What makes a nanobody better against EthD

The target is the ethyl tert-butyl ether degradation protein EthD, from Pseudomonadota: MEKIATGATHDDPTVTFYVIYTGGPDARFDRNWYVDHHLPLVMKSWSKYGLESVAALFRSGEQNGTQVICECNFRDMAAVHAAFDSPEAAAVMADVIHFTELMPQRLRVVPI

We start from this nanobody, numbered sequentially along its chain: QVQLVESGGRLVQTGGSLRLSCAASGDTSSINAIGWFRQAPGKEREFVAAILWIRDWPYYADSVAGRFTISRDNAKNTVALQMNSLKPEDTAIYYCAAILRDNKDNEFDYWGQGTQVTVSS

This is the structural model for those sequences.
């Protein structure tokens, strides 16, 4: 996986969500749009609500399954709720068609 | 270029249901998404739900997830918001709005005039 990161990072305490795109290796995923337009749009849209950083990981190889992972770090759970309930969330969702037909899936992780 | 007209708002009791409709006209082939927003007196407008014009992909704010369902009737160029288990805090003017495919910032640029929903205690 190739990792591309934008935004600020804070050590403690943060809440991490992954946005996962699952499909075949031939599914359309415009990496240049994702990195150059979509991730900046996400930071622009949600930094005011407490999104601190995003990083993209792209699958290496030609296998079915997880193709792209975005690691999204928020200041706290209140920031996550504010961002996901914001009017900007619809704009982030509407941009997906410009880079993929894969449906993004949100996954909260709990560290052990 | 696109016109949106909401309908269906009325007074309902707590726990009741209501179906709002958003009729799109004009250059509807340019629509990428339609969303619903609401604004209560003294509060800022807030996002409720959206549906992509292609694939009918719905997205909900957490406050309404599980209670509201957004859907699209392609034959009639309408988007519906089915609202169940209504609470007094759902009282607001509900607006539909559209994102067009050529909007570089993916902003809602076209808005209806709104329909009043009132949920009594």

Every structure here, and every gain, loss or tie in binding, is a computational estimate rather than a measurement.

Round 1. We begin with asparagine 106 to alanine in CDR3, and predicted binding is stronger than at the start. The asparagine lies against target Ala91, Ala94 and Asp95, hydrogen-bonding to the aspartate. The alanine meets target Glu88 instead, and binder Ile99 gains contact with target Ala91. Perhaps a smaller residue lets the loop settle better. This becomes our baseline.

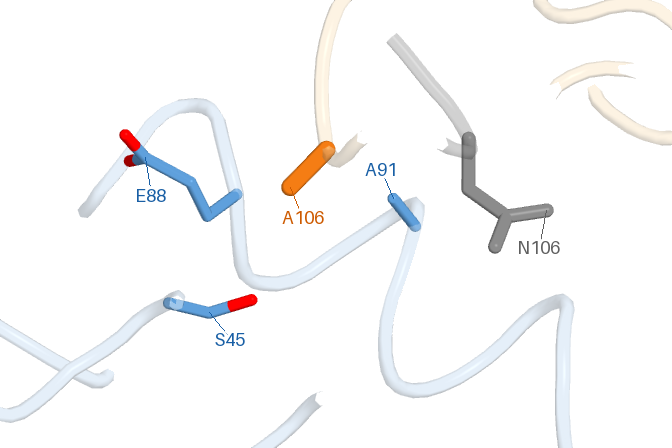
Asparagine 106 to alanine near target Ser45, Glu88 and Ala91, with the old binder laid onto the new pose, the old side chain gray, the new orange and target residues blue. Here and below, any dashes link polar atoms that lie close in one sampled model; a bond that most other predictions lack is treated as absent in the text.

Round 2. When you put alanine 33 to tyrosine into CDR1, predicted affinity falls sharply. The alanine only grazes target Ala94, and with tyrosine no reliable pose emerges. There is probably no room for a ring, so we keep alanine.

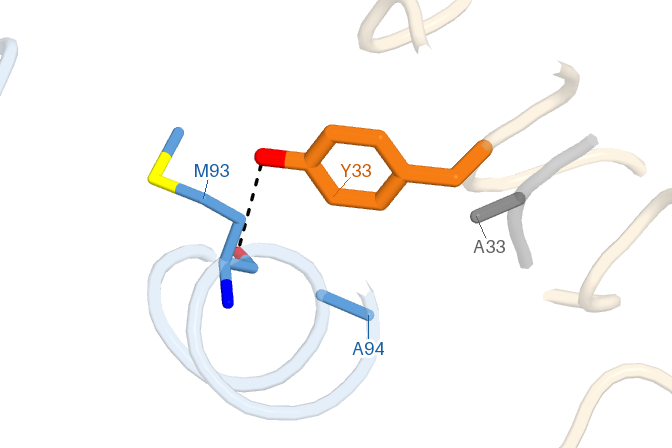
Alanine 33 to tyrosine, with target Met93 and Ala94.

Round 3. All told, the variant with asparagine 32 to methionine, leucine 52 to tyrosine and alanine 106 to arginine is predicted to bind far more weakly. In the baseline, these positions brush target Ala94 and Ile97, rest on Met93 and Ala94, and meet Glu88, respectively. Crowding may be why the pose becomes uncertain, but we cannot blame any one mutation.

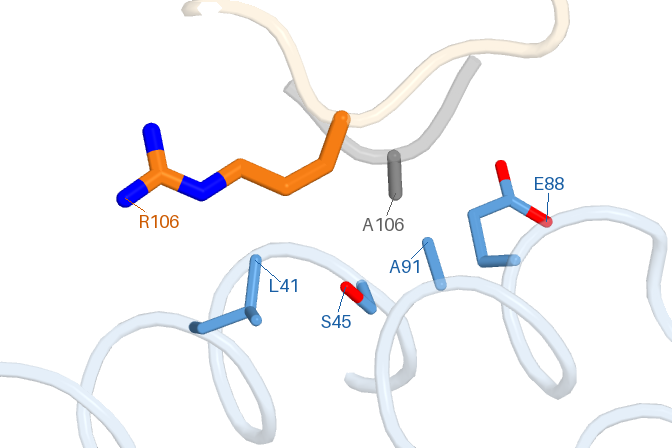
Alanine 106 to arginine, laid onto the earlier design's pose, with target Leu41, Ser45, Glu88 and Ala91.

Round 4. Here we assess asparagine 32 to alanine, and computed binding is on par with the baseline. Both residues skim target Ala94 and Ile97, so this CDR1 side chain seems to contribute little. Binder Asp105 also loses its salt bridge to target Lys44, at no evident cost. Asparagine stays.

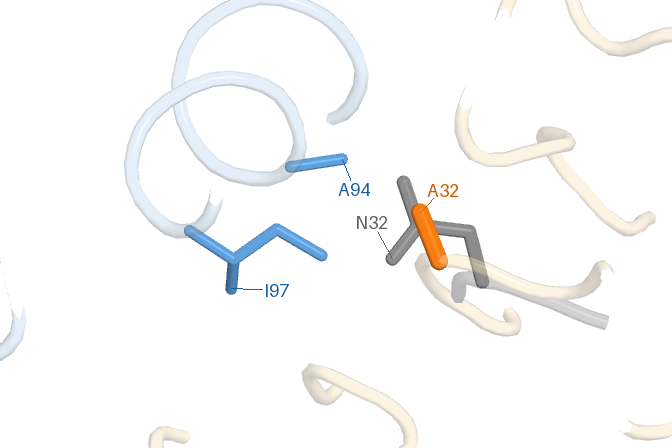
Asparagine 32 to alanine, with target Ala94 and Ile97.

Round 5. Put lysine 104 to tyrosine into CDR3, and predicted affinity holds. The lysine hardly reaches target Leu41, whereas the tyrosine lies against target Trp33 and His98. The added contact brings no clear gain, and the baseline stands.

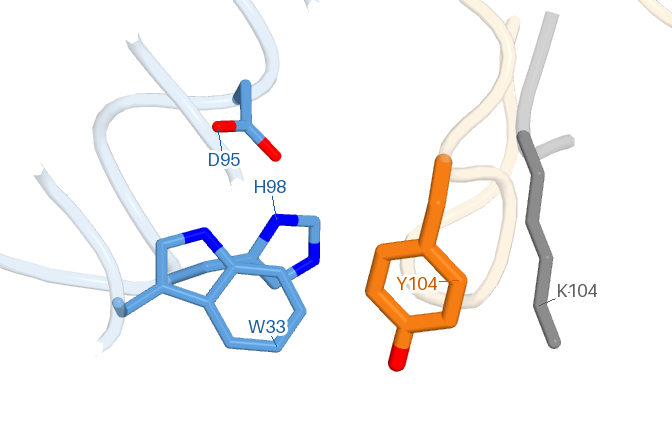
Lysine 104 to tyrosine, with target Trp33, Asp95 and His98.

Round 6. The tyrosine 59 to asparagine variant, in CDR2, is expected to bind more weakly. The tyrosine hydrogen-bonds to the target's Phe84 backbone and Arg106, while leaning on Ala89 and that arginine. Asparagine, apparently too short, makes neither bond and only brushes Ala89, Met93 and Arg106. Binder Trp57 also loses touch with target Glu101. We keep tyrosine.

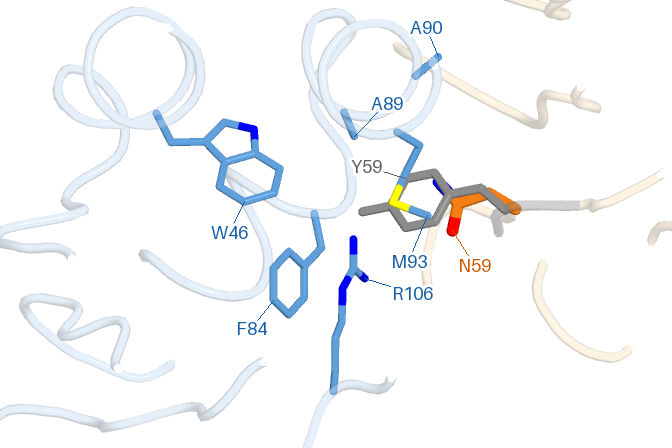
Tyrosine 59 to asparagine, with target Trp46, Phe84, Ala89, Ala90, Met93 and Arg106.

Round 7. Next come leucine 52 to phenylalanine and aspartate 105 to phenylalanine, and modelled binding is weaker than the baseline's. The leucine sits on target Met93 and Ala94, and the aspartate pairs with target Lys44. With no trustworthy pose, we cannot say which ring is responsible, and we adopt neither.

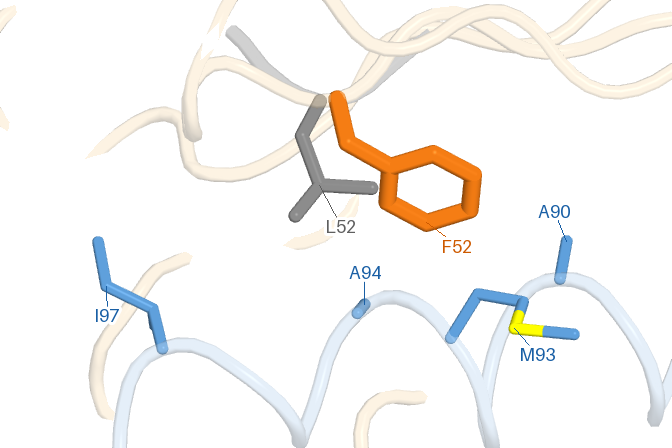
Leucine 52 to phenylalanine, with target Ala90, Met93, Ala94 and Ile97.

Round 8. When you introduce tyrosine 59 to serine, predicted affinity falls. Serine touches target Met93 but loses the bonds to Phe84 and Arg106. Binder Phe47 picks up target Ala89, while binder Asp105 loses its salt bridge. A hydroxyl evidently isn't enough without the ring's reach and surface, so tyrosine stays.

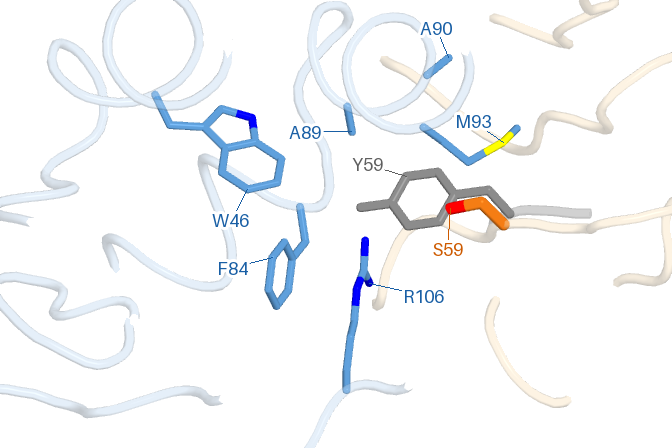
Tyrosine 59 to serine, with target Trp46, Phe84, Ala89, Ala90, Met93 and Arg106.

Round 9. All told, the lysine 104 to arginine variant is predicted to bind more strongly. A glancing contact with target Leu41 gives way to packing against target Trp33. Tyrosine reached that tryptophan too, without benefit, so the difference may be arginine's flat, positively charged tip, which suits an aromatic face. We carry arginine forward.

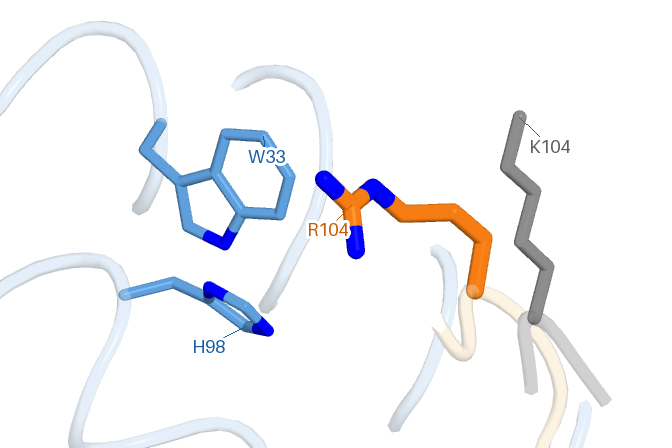
Lysine 104 to arginine, with target Trp33 and His98.

Round 10. Now we assess asparagine 32 to proline, arginine 104 to leucine and glutamate 107 to tyrosine, and computed binding is far weaker. In the current baseline, the asparagine bonds to the target's Ala94 backbone, the arginine lies on Trp33 and the glutamate skims Ala91. No dependable pose remains. Proline could distort CDR1, and losing arginine could hurt, but the effects are inseparable. We discard all three.

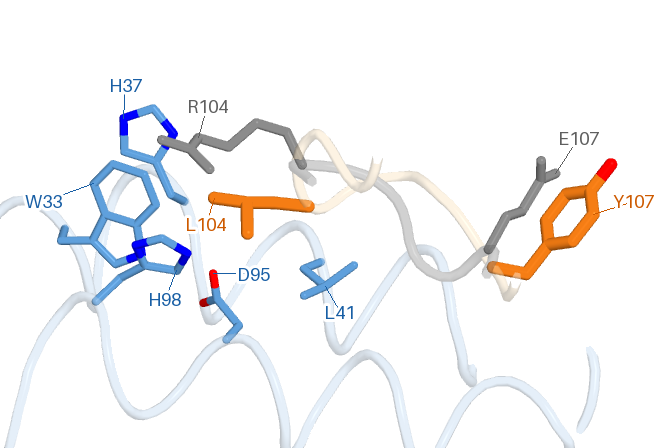
Arginine 104 to leucine and glutamate 107 to tyrosine, with target Trp33, His37, Leu41, Asp95 and His98.

Round 11. Put in leucine 52 to aspartate and alanine 106 to leucine, and predicted affinity drops steeply. The variant cannot be placed with confidence. Aspartate would bring a charge against the nonpolar target Met93 and Ala94, and leucine would add bulk beside target Glu88. Either could be the trouble, and the baseline stands.

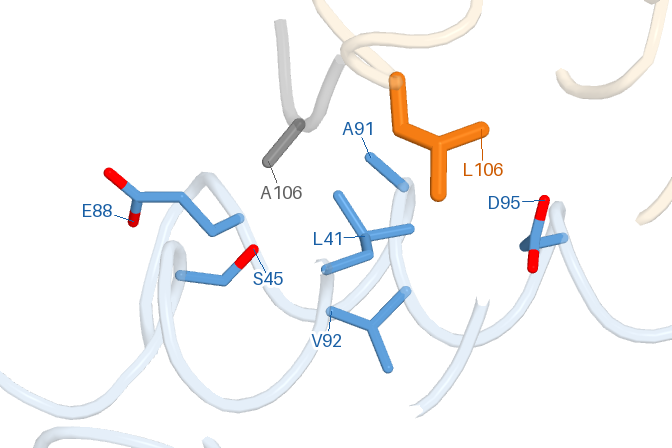
Alanine 106 to leucine, laid onto the earlier design's pose, with target Leu41, Ser45, Glu88, Ala91, Val92 and Asp95.

Round 12. The variant with leucine 52 to isoleucine, isoleucine 54 to lysine and phenylalanine 108 to tryptophan is expected to bind more strongly. In CDR2, Ile52 preserves the packing on target Met93 and Ala94, while Lys54 retains target Ile97 but lets go of Glu101. In CDR3, Trp108 stays on target Ala90 and adds a hydrogen bond to the Pro87 backbone, which phenylalanine cannot make. Binder Tyr59 trades target Met93 for Ala90. The new bond plausibly helps, but the credit belongs to the set, and all three enter the baseline.

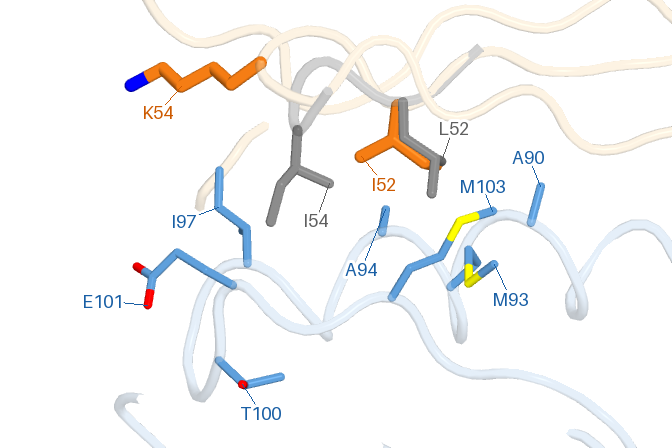
Leucine 52 to isoleucine and isoleucine 54 to lysine, with target Ala90, Met93, Ala94, Ile97, Thr100, Glu101 and Met103.

Round 13. We assess arginine 55 to tyrosine with arginine 101 to isoleucine, and modelled binding is stronger than the baseline's. In CDR2, Arg55 forms a salt bridge with target Glu101 but sits near the like-charged target Arg28. Tyrosine gives up the bridge and hydrogen-bonds to Arg28, keeping the packing on Ile97 and Glu101 and the bond to the Thr100 backbone. In CDR3, Ile101 keeps the backbone bond to target His98 and adds contact with Ile97. Binder Asn32 and Trp57 gain packing on target Ile97 and Met93, respectively. Less repulsion and more nonpolar contact may both contribute, and we keep the pair.

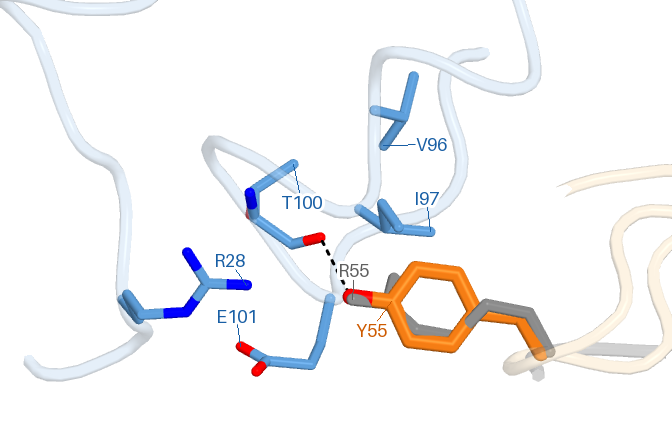
Arginine 55 to tyrosine, with target Arg28, Val96, Ile97, Thr100 and Glu101.

Round 14. When you introduce asparagine 32 to lysine, predicted affinity holds. Lysine still lies on target Ala94 and Ile97, swapping a hydrogen bond to the Ala94 backbone for one to His98. Binder Lys54 also comes near the positive target Arg28. It looks like an even trade, and asparagine stays.

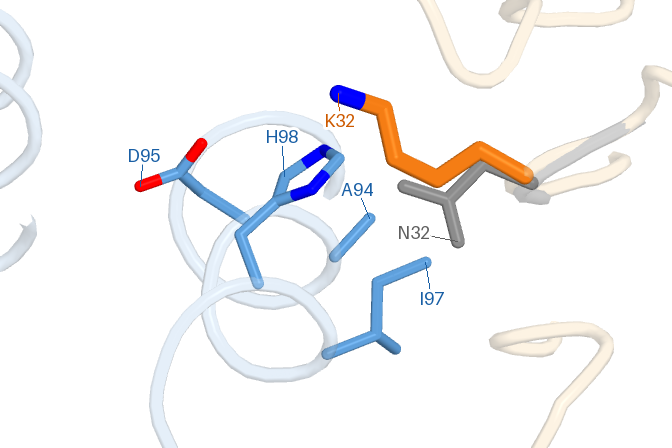
Asparagine 32 to lysine, with target Ala94, Asp95, Ile97 and His98.

Round 15. All told, the variant with asparagine 32 to aspartate, alanine 33 to glutamate and tyrosine 59 to arginine is predicted to bind far more weakly. There is no reliable pose, so the causes are conjecture. Two acids replace residues beside the nonpolar target Ala94, and a positive charge replaces the tyrosine that bonds to target Phe84 and Arg106. We keep none of them.

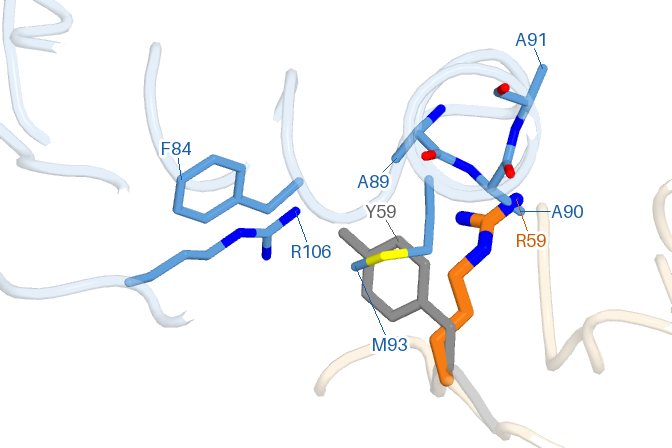
Tyrosine 59 to arginine, laid onto the earlier design's pose, with target Phe84, Ala89, Ala90, Ala91, Met93 and Arg106.

Round 16. Here we assess aspartate 105 to asparagine, and computed binding matches the baseline's. By now the aspartate only grazes target Leu41 and Lys44, as does its replacement, so the charge seems dispensable. The baseline is unchanged.

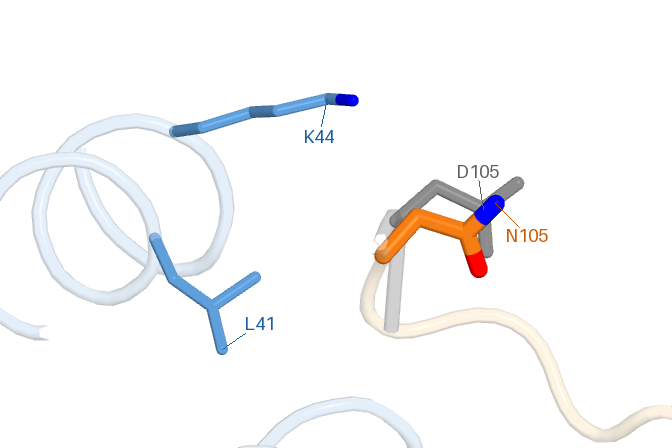
Aspartate 105 to asparagine, with target Leu41 and Lys44.

Round 17. Put in lysine 54 to glutamine, and predicted affinity holds. Glutamine rests on target Ile97, which the lysine now only brushes, but this brings no clear advantage. Lysine stays, though its charge appears unnecessary.

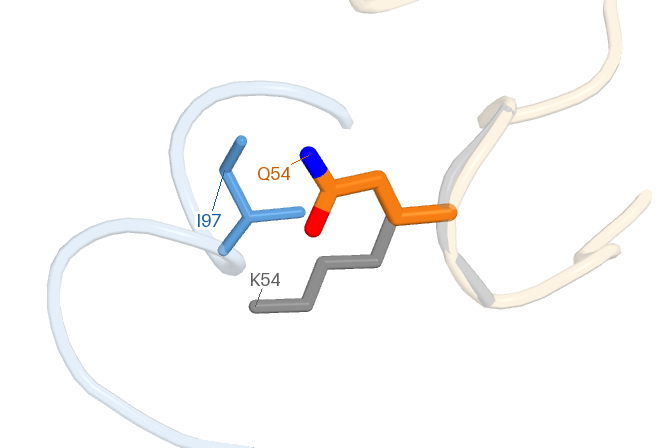
Lysine 54 to glutamine, with target Ile97.

The best design is therefore the one from round 13, carrying Ile52, Lys54, Tyr55, Ile101, Arg104, Ala106 and Trp108. Its modelled interface is confident, and it is predicted to bind far better than the start. Its sequence is: QVQLVESGGRLVQTGGSLRLSCAASGDTSSINAIGWFRQAPGKEREFVAAIIWKYDWPYYADSVAGRFTISRDNAKNTVALQMNSLKPEDTAIYYCAAILIDNRDAEWDYWGQGTQVTVSS

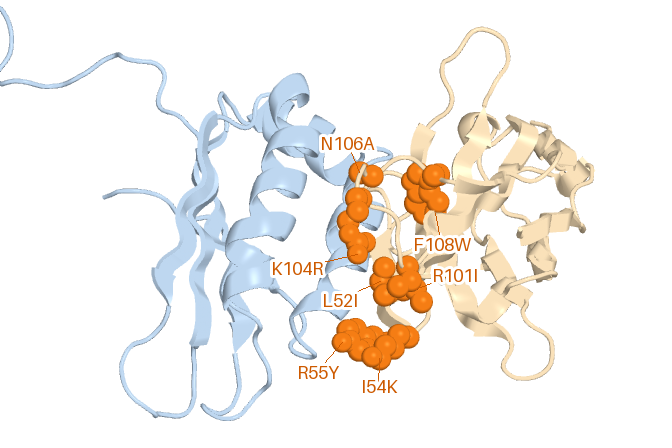
The whole final complex, with the target pale blue, the binder pale orange and side chains that differ from the start as orange spheres.

So what does EthD want from a binder? The predictions favor nonpolar cover over the target's largely helical stretch from Pro87 to Ile97. Binder Phe37, Phe47, Ile52, Ile99 and Ile101 supply it, with Trp57 extending across target Met93, Val96 and Glu101 through Pro104. They also favor aromatic side chains that can hydrogen-bond. Tyr59, bridging target Phe84 and Arg106, has the most direct support, while Tyr55 and Trp108 arrive only alongside other mutations. Single mutations support arginine at binder position 104, against target Trp33, and alanine at 33 and 106. Binder positions 32, 54 and 105 tolerate some substitution without gain.

The predictions argue against shortening binder Tyr59 or putting a ring at 33. Less certainly, since these mutations come only in combinations, they discourage a ring or an acid at binder position 52 and a large side chain at 106.